# Binder interface review: a Syntrophotalea bS18 acetyltransferase

The target is the [ribosomal protein bS18]-alanine N-acetyltransferase of Syntrophotalea, or possibly one domain of it. The site spans a stretch of its beta sheet and the neighbouring loops, with aromatic, aliphatic and charged side chains close together.

Target sequence: MADFPSGSFTVRTMTADDLAKIVELEGRCHITPWSAQLFEEELSRAYSTIDILWQADRLVGYICFWQVCDELHILNVAVDRAFRRRGLGRVLVEHVLQHGRAGGCDRAFLEVRTGNRGAIALYDSLGFEVIGRRVKYYPDGEDALVMERKILHS

Starting binder, a 67-residue minibinder: QFESEKDVLKLLGPEYRIIREVPLGLDPSLILAKDVDGKEEHVYFDKSENKLIFIDDNGKPVKEIKQ

Predicted complex (target, then binder):
Amino acid sequence: MADFPSGSFTVRTMTADDLAKIVELEGRCHITPWSAQLFEEELSRAYSTIDILWQADRLVGYICFWQVCDELHILNVAVDRAFRRRGLGRVLVEHVLQHGRAGGCDRAFLEVRTGNRGAIALYDSLGFEVIGRRVKYYPDGEDALVMERKILHS
Amino acid sequence: QFESEKDVLKLLGPEYRIIREVPLGLDPSLILAKDVDGKEEHVYFDKSENKLIFIDDNGKPVKEIKQ
């Protein structure tokens, strides 16, 4: 069975030229997708970063995160369904954790839908722990789990 | 609406409106607010302490207010 044409993945930071591709993938990955305007607003904030996972010229995933008050906040993670079960969500989250460690962050936080067992298992395997729950956090009324990971420097 | 709006606006002032509230951990939230002139403020709201920590463009704390 032939693999994808490129055998490697690269990560680079989003620019405005990537907006149409990101909005298209966001709509396919999330029940309540971010708007184009919200992505544009994130691009305008120096503490906000959107990093894109590429295979050649194909956008296969992305992660949006903030670095604020020496804390890392993961706001959005998406991987194209065609590329699932290949560890790419882990690659994105590990990339961001390394970024936060290099930047002196002490902790990382995220929210995840209570019904998203795959994402919860991934974050658990990466050392995140549930620290709370937000009732009806998502627009459709689903709760979020709040998860935290400490970032150790030594 | 936003869970923390009343408490945050008491501290920021009535000329602001909240644009986005991002809960962080169990208690704090990051608040993005605009005043009537479109000026944005980015603040950490610590609900248990009822205080705001103002954030600069690089995500660093620069001042705080409470009550």

All structures here are predicted, and every change in binding comes from a computational model's assessment of them, not from measurement. Each round mutates the running best. Mutations are always in the binder, and target residues are labelled as such.

## The face around target Y47 and W66

Round 1 makes L26->K, L30->I, L32->F and H42->S, and predicted binding rises. L32 only grazes target R45, whereas F32 rests against target R45 and W66, plausibly because a broad ring suits both a flat guanidinium group and an indole. I30 keeps target W66 but leaves target Y47. S42 preserves the hydrogen bond to target Y47 while giving up target R45. L26 lies against target I131 and G132, but K26 only brushes target F109 and I131.

Elsewhere, binder D57 gains target A46, binder Y44 and I55 lose target V68, and binder P61 loses target C69. No single mutation can take the credit, and all four carry forward.

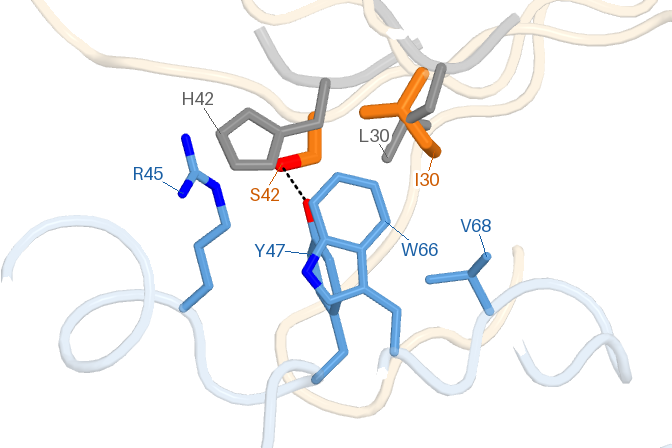
L30->I and H42->S near target R45, Y47, W66 and V68, with old side chains in gray, new ones in orange and target residues in blue. Each close-up shows one of several predicted models, with close polar atoms joined by dashes; the discussion ignores those that don't recur across predictions.

Round 2 brings R20->K, L24->F, S42->N and I55->R. Under these mutations, predicted binding is far worse, and the model cannot place the binder reliably. In the running best, L24 sits against target W66 and H73, S42 hydrogen bonds to target Y47, and I55 leans on that same ring. Larger side chains may crowd these spots, but the cause is not isolated.

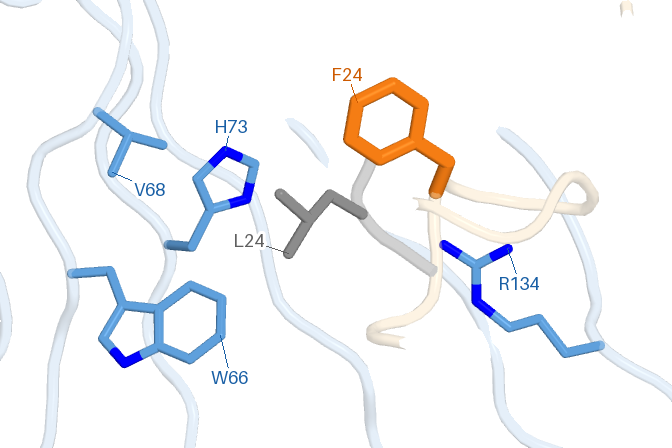
L24->F laid onto the earlier design's pose, beside target W66, V68, H73 and R134.

Round 3 tests I55->V alone. Carrying it, the binder is predicted to be greatly impaired in binding relative to the running best. No dependable pose emerges. Valine is just one methylene shorter, which suggests that this strand position needs isoleucine's reach toward target Y47.

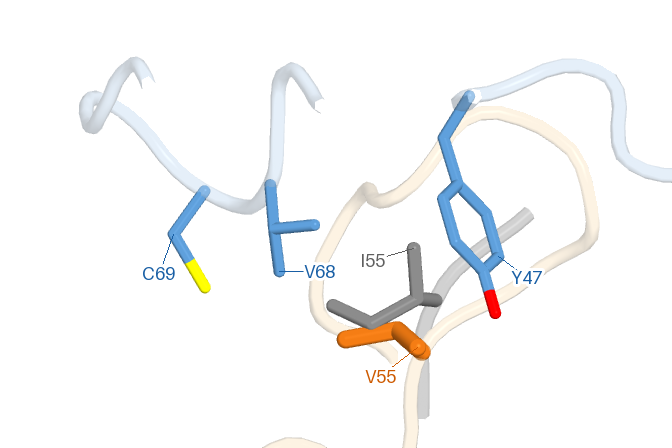
I55->V beside target Y47, V68 and C69.

In round 4, given P23->E, L24->K, K26->S and I30->V, modelled binding drops steeply, leaving the binder's placement uncertain. The mutations put charges where P23 meets target R134 and where L24 meets target W66 and H73, and they shorten I30 beside target W66. Lost nonpolar contact is a reasonable guess at the cause.

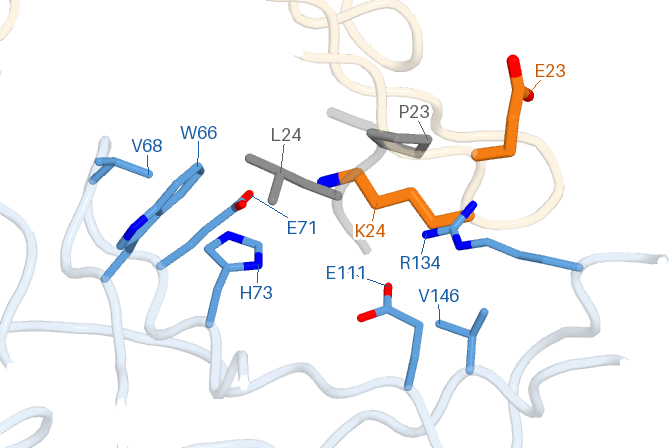
L24->K and P23->E laid onto the earlier design's pose, near target W66, H73, E111 and R134.

## Peripheral positions and the edge at target C69 to E71

Round 5 combines Y16->F, F45->Y, K51->I and F54->L, and binding is predicted to be better. None of these binder positions holds a consistent contact with the target before or after, and binder V22 loses target W66. The contacts do not explain the gain, though an effect on the binder's own fold is possible. All four mutations join the running best.

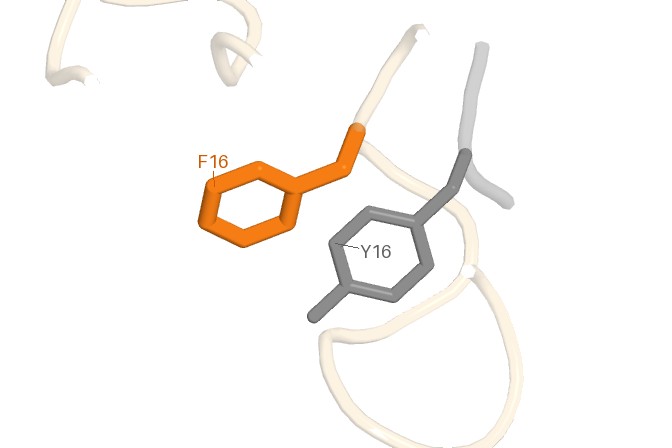
Y16->F, with no target residue near enough to draw.

With L24->V, Y44->F, D57->N and G59->A in round 6, the binder is expected to bind far more weakly, and its pose is unresolved. In the running best, the Y44 hydroxyl bonds to target E71, while the backbones of D57 and G59 bond to those of target Y47 and C69. Phenylalanine lacks that hydroxyl, alanine may restrict the loop's shape, and valine offers target W66 less reach. Any of these could contribute.

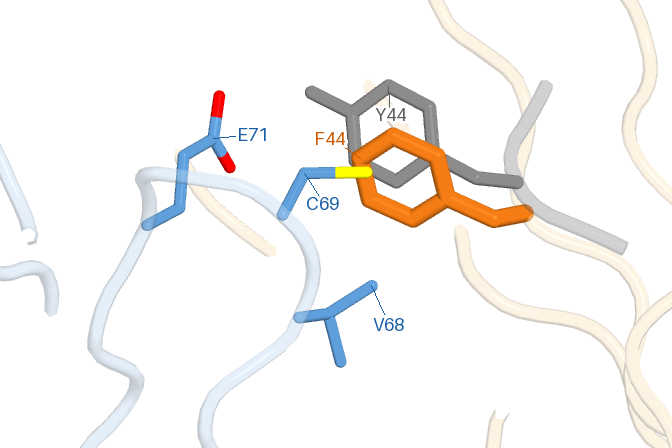
Y44->F beside target V68, C69 and E71.

Round 7 isolates Y44->F, and predicted binding falls sharply. Again the model finds no trustworthy arrangement. Y44 lies against target C69 and E71, and the mutation removes only its hydroxyl, so the hydrogen bond to target E71 appears to matter in this version of the binder.

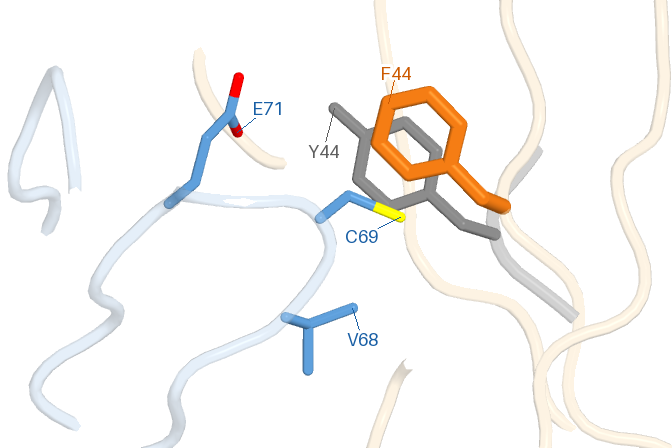
Y44->F on its own, with target V68, C69 and E71.

Under round 8's R20->G, F32->H, E40->A and D57->E, computed binding is much worse, with no reliable docking. The set removes the salt bridges from R20 to target E41 and from E40 to target R45. It also puts a smaller, more polar ring beside target W66 and lengthens the side chain next to target A46. Their separate costs are unknown.

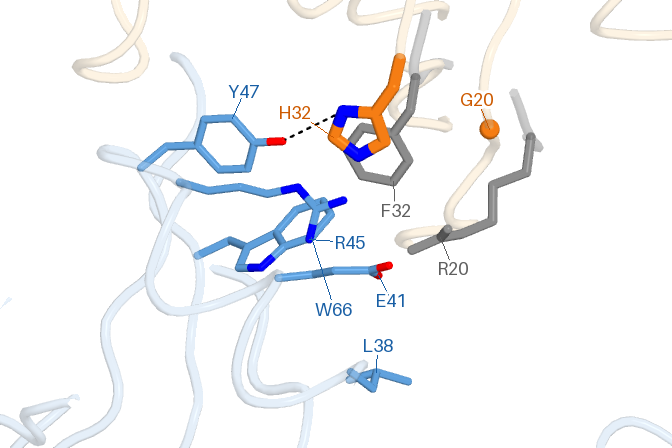
F32->H and R20->G near target E41, R45, Y47 and W66.

Round 9 introduces S42->I, Y44->R, N58->Q and K60->R, which leave the binder impaired in predicted binding. I42 still touches target Y47 but cannot hydrogen bond through its side chain. R44 forms a salt bridge with target E71, yet comes near the like charge of target R107. Q58 remains marginal, and R60 loses the salt bridge that K60 makes with target D70.

The pose also shifts: binder I19 and R20 reach target W66 as L24 leaves it, and R20 parts from target E41. The new salt bridge apparently does not make up for the rest, and the running best stays.

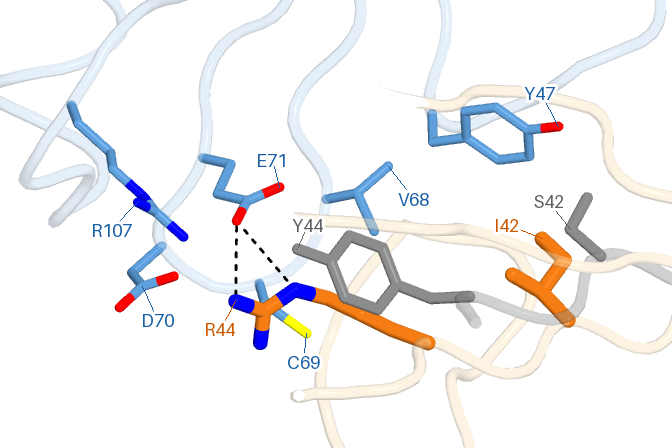
Y44->R and S42->I near target Y47, C69, E71 and R107.

## The binder loop facing target I131 and R134

Given E3->D, K26->L, D37->N and L54->K in round 10, predicted binding drops a long way. Only position 26 touches the target, and it looks better placed, as L26 settles against target I131 and bonds through the backbone to target R134. However, binder Y44 loses its hydrogen bond and contact with target E71, and D57 leaves target A46. Lysine at 54 might disturb the binder's sheet, although nothing isolates that effect.

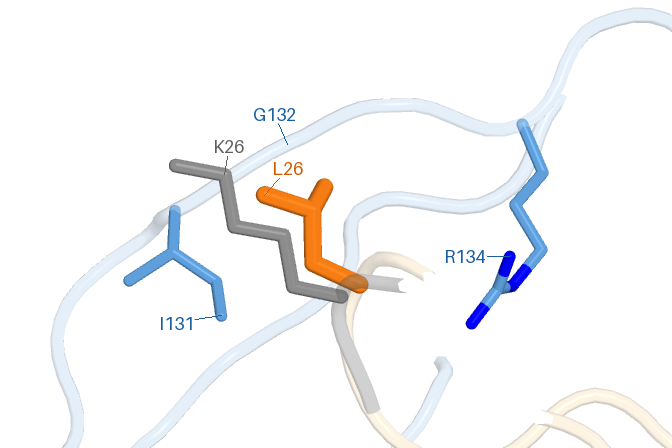
K26->L beside target I131, G132 and R134.

Round 11 applies L24->F, G25->S, F32->L and G59->N. Modelled binding is far worse, and no credible complex results. Both glycines make backbone hydrogen bonds in the running best, G25 to target R134 and G59 to target C69, and may need conformations that other residues adopt less easily. Both nonpolar swaps also alter the surface presented to target W66.

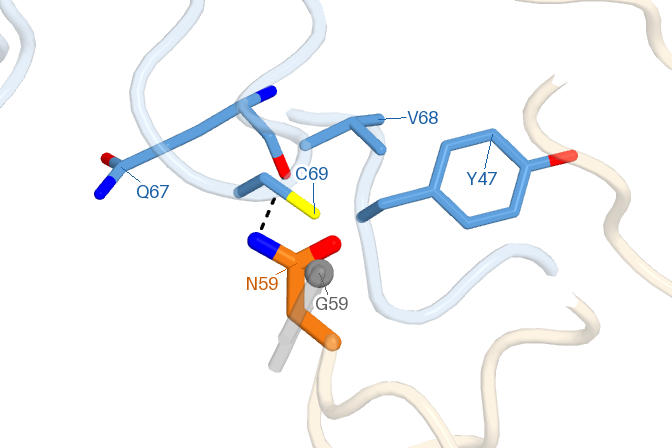
G59->N near target Y47, Q67, V68 and C69.

Round 12 makes P28->S. Carrying it, the binder is improved in predicted binding. Neither residue makes a lasting target contact, but nearby binder K26 now sits firmly against target I131. Removing proline's constraint may let the adjoining loop settle. S28 is kept in the running best.

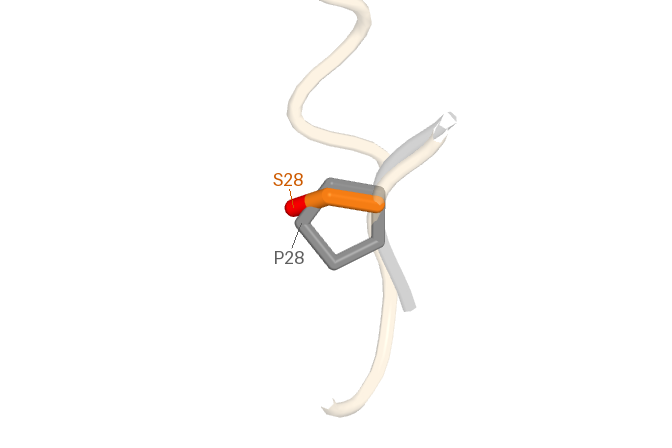
P28->S, with no target residue within drawing range.

In round 13, given R20->A, K26->L, F32->A and E40->D, computed binding falls heavily. L26 spreads across target I131, G132 and V146, but A20, A32 and D40 all lose touch with the target. That removes the salt bridges to target E41 and R45 and the ring against target W66. Binder S42 also loses its hydrogen bond to target Y47. These losses seem to outweigh the added nonpolar contact.

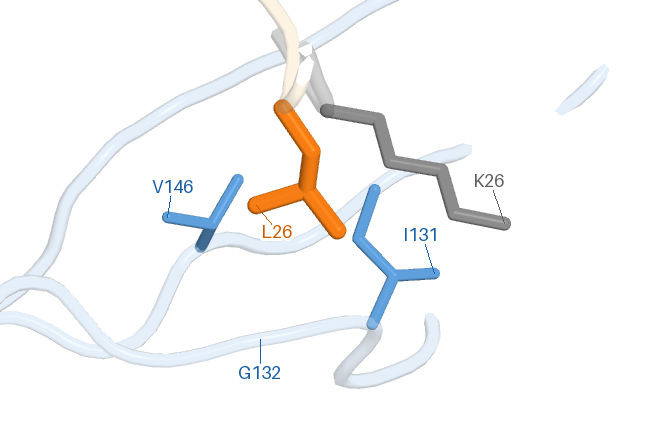
K26->L with target I131, G132 and V146.

## The binder strands over target V68

Round 14 repeats Y44->F, now with S28 present, and predicted binding is essentially unaffected. F44 loses target E71, hydrogen bond included, but keeps target C69 and V68. The tyrosine of round 7's running best lacks that V68 contact, so a better-seated ring may make the hydroxyl dispensable here. The running best retains Y44.

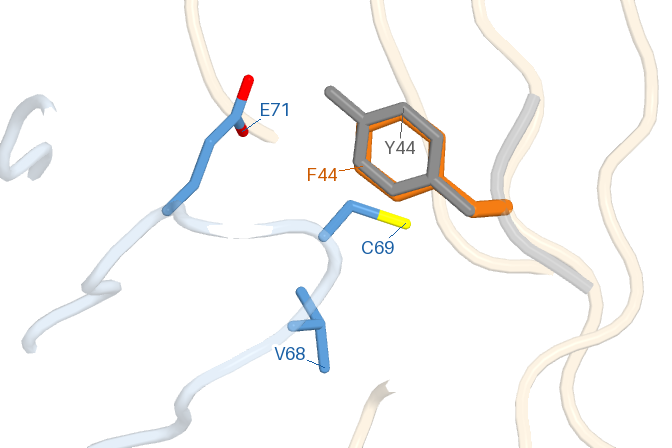
Y44->F in the S28 binder, beside target V68, C69 and E71.

Carrying round 15's L24->M, F32->Y, Y44->K and D56->L, the binder is severely impaired in predicted binding and has no well-defined pose. Lysine could in principle pair with target E71, but it removes the ring over target V68 and C69. Both changes beside target W66 are also suspects, while D56 only skims target Y47 to begin with.

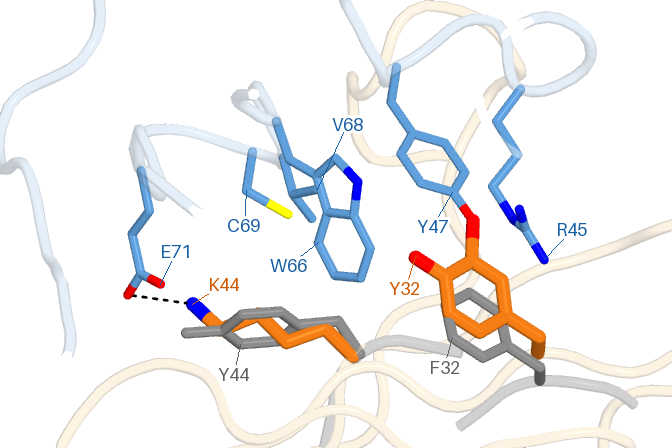
F32->Y and Y44->K near target R45, W66, V68, C69 and E71.

Round 16 makes R20->D, F32->V, I55->V and D57->M, and predicted binding drops markedly. D20 has no salt bridge to target E41, as expected of an acid facing an acid. V32 loses target W66, and V55 trades solid contact with target Y47 and V68 for a light touch on target V68 and C69. M57 keeps target A46, but the backbone bond to target Y47 disappears.

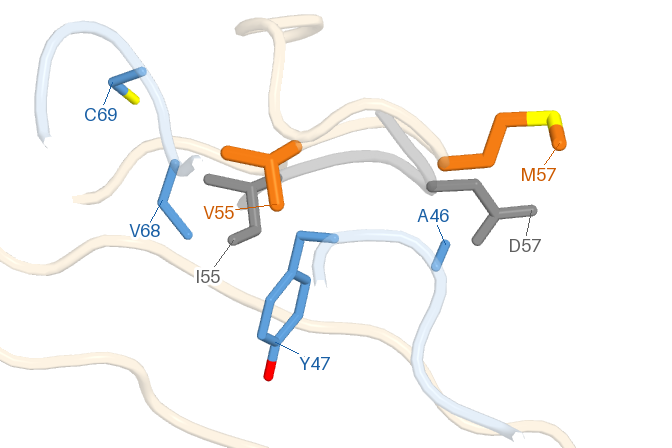
D57->M and I55->V near target A46, Y47, V68 and C69.

Under I55->V alone in round 17, predicted binding is far worse. V55 again leaves target Y47 and scarcely reaches target V68 and C69. New hydrogen bonds, from binder S28 to target E71 and from the L24 backbone to target R134, do not compensate. Together with round 3, this points to a need for isoleucine's extra bulk.

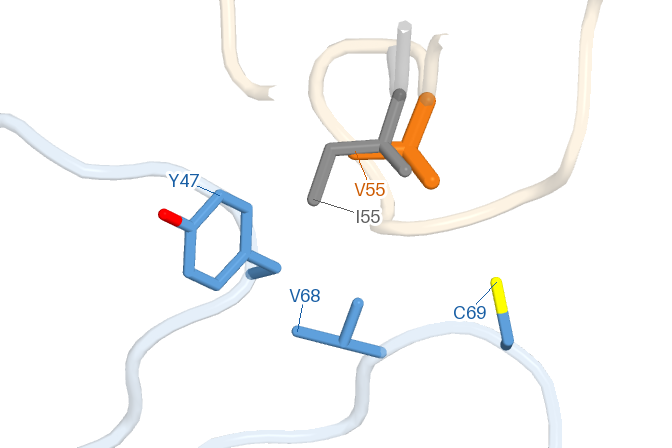
I55->V in the S28 binder, beside target Y47, V68 and C69.

## The whole interface

The overall best is the round 12 design, which includes the mutations of rounds 1 and 5. It is predicted to bind far better than the start, with a confidently modelled interface.

Final binder: QFESEKDVLKLLGPEFRIIREVPLGKDSSIIFAKDVDGKEESVYYDKSENILILIDDNGKPVKEIKQ

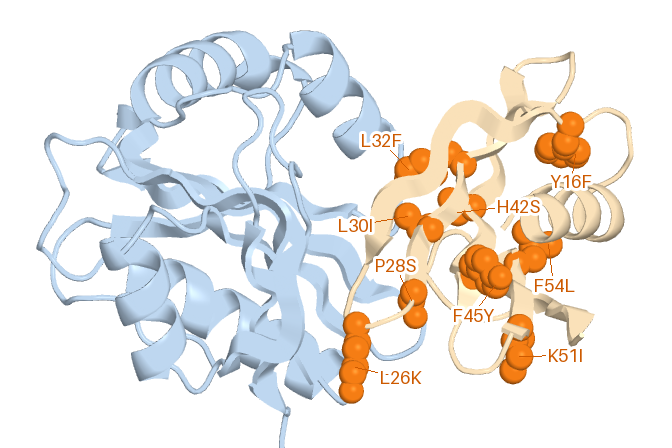
The final complex, with the target in pale blue, the binder in pale orange and side chains that differ from the start as orange spheres.

## What this target wants

The predictions favor close nonpolar cover of target Y47, W66 and V68. The clearest requirement is isoleucine at binder position 55, where valine is costly in both backgrounds tested. Binder L24, I30 and F32 cover target W66, though they are only ever changed in groups. Position 44 appears to suit an aromatic ring, with tyrosine the safer choice because the value of its hydroxyl depends on context.

Around that centre, the favored design pairs binder R20, E40 and K60 with target E41, R45 and D70, and places a small hydrogen-bonding serine at 42 beside target Y47. Binder G25, D57 and G59 supply backbone bonds. Serine is preferred to proline at 28, despite making no consistent contact itself.

The predictions argue against shortening I55 and, less directly, against shrinking F32, replacing the loop glycines, putting a positive charge at 44 or giving up salt bridges for more nonpolar contact near target I131.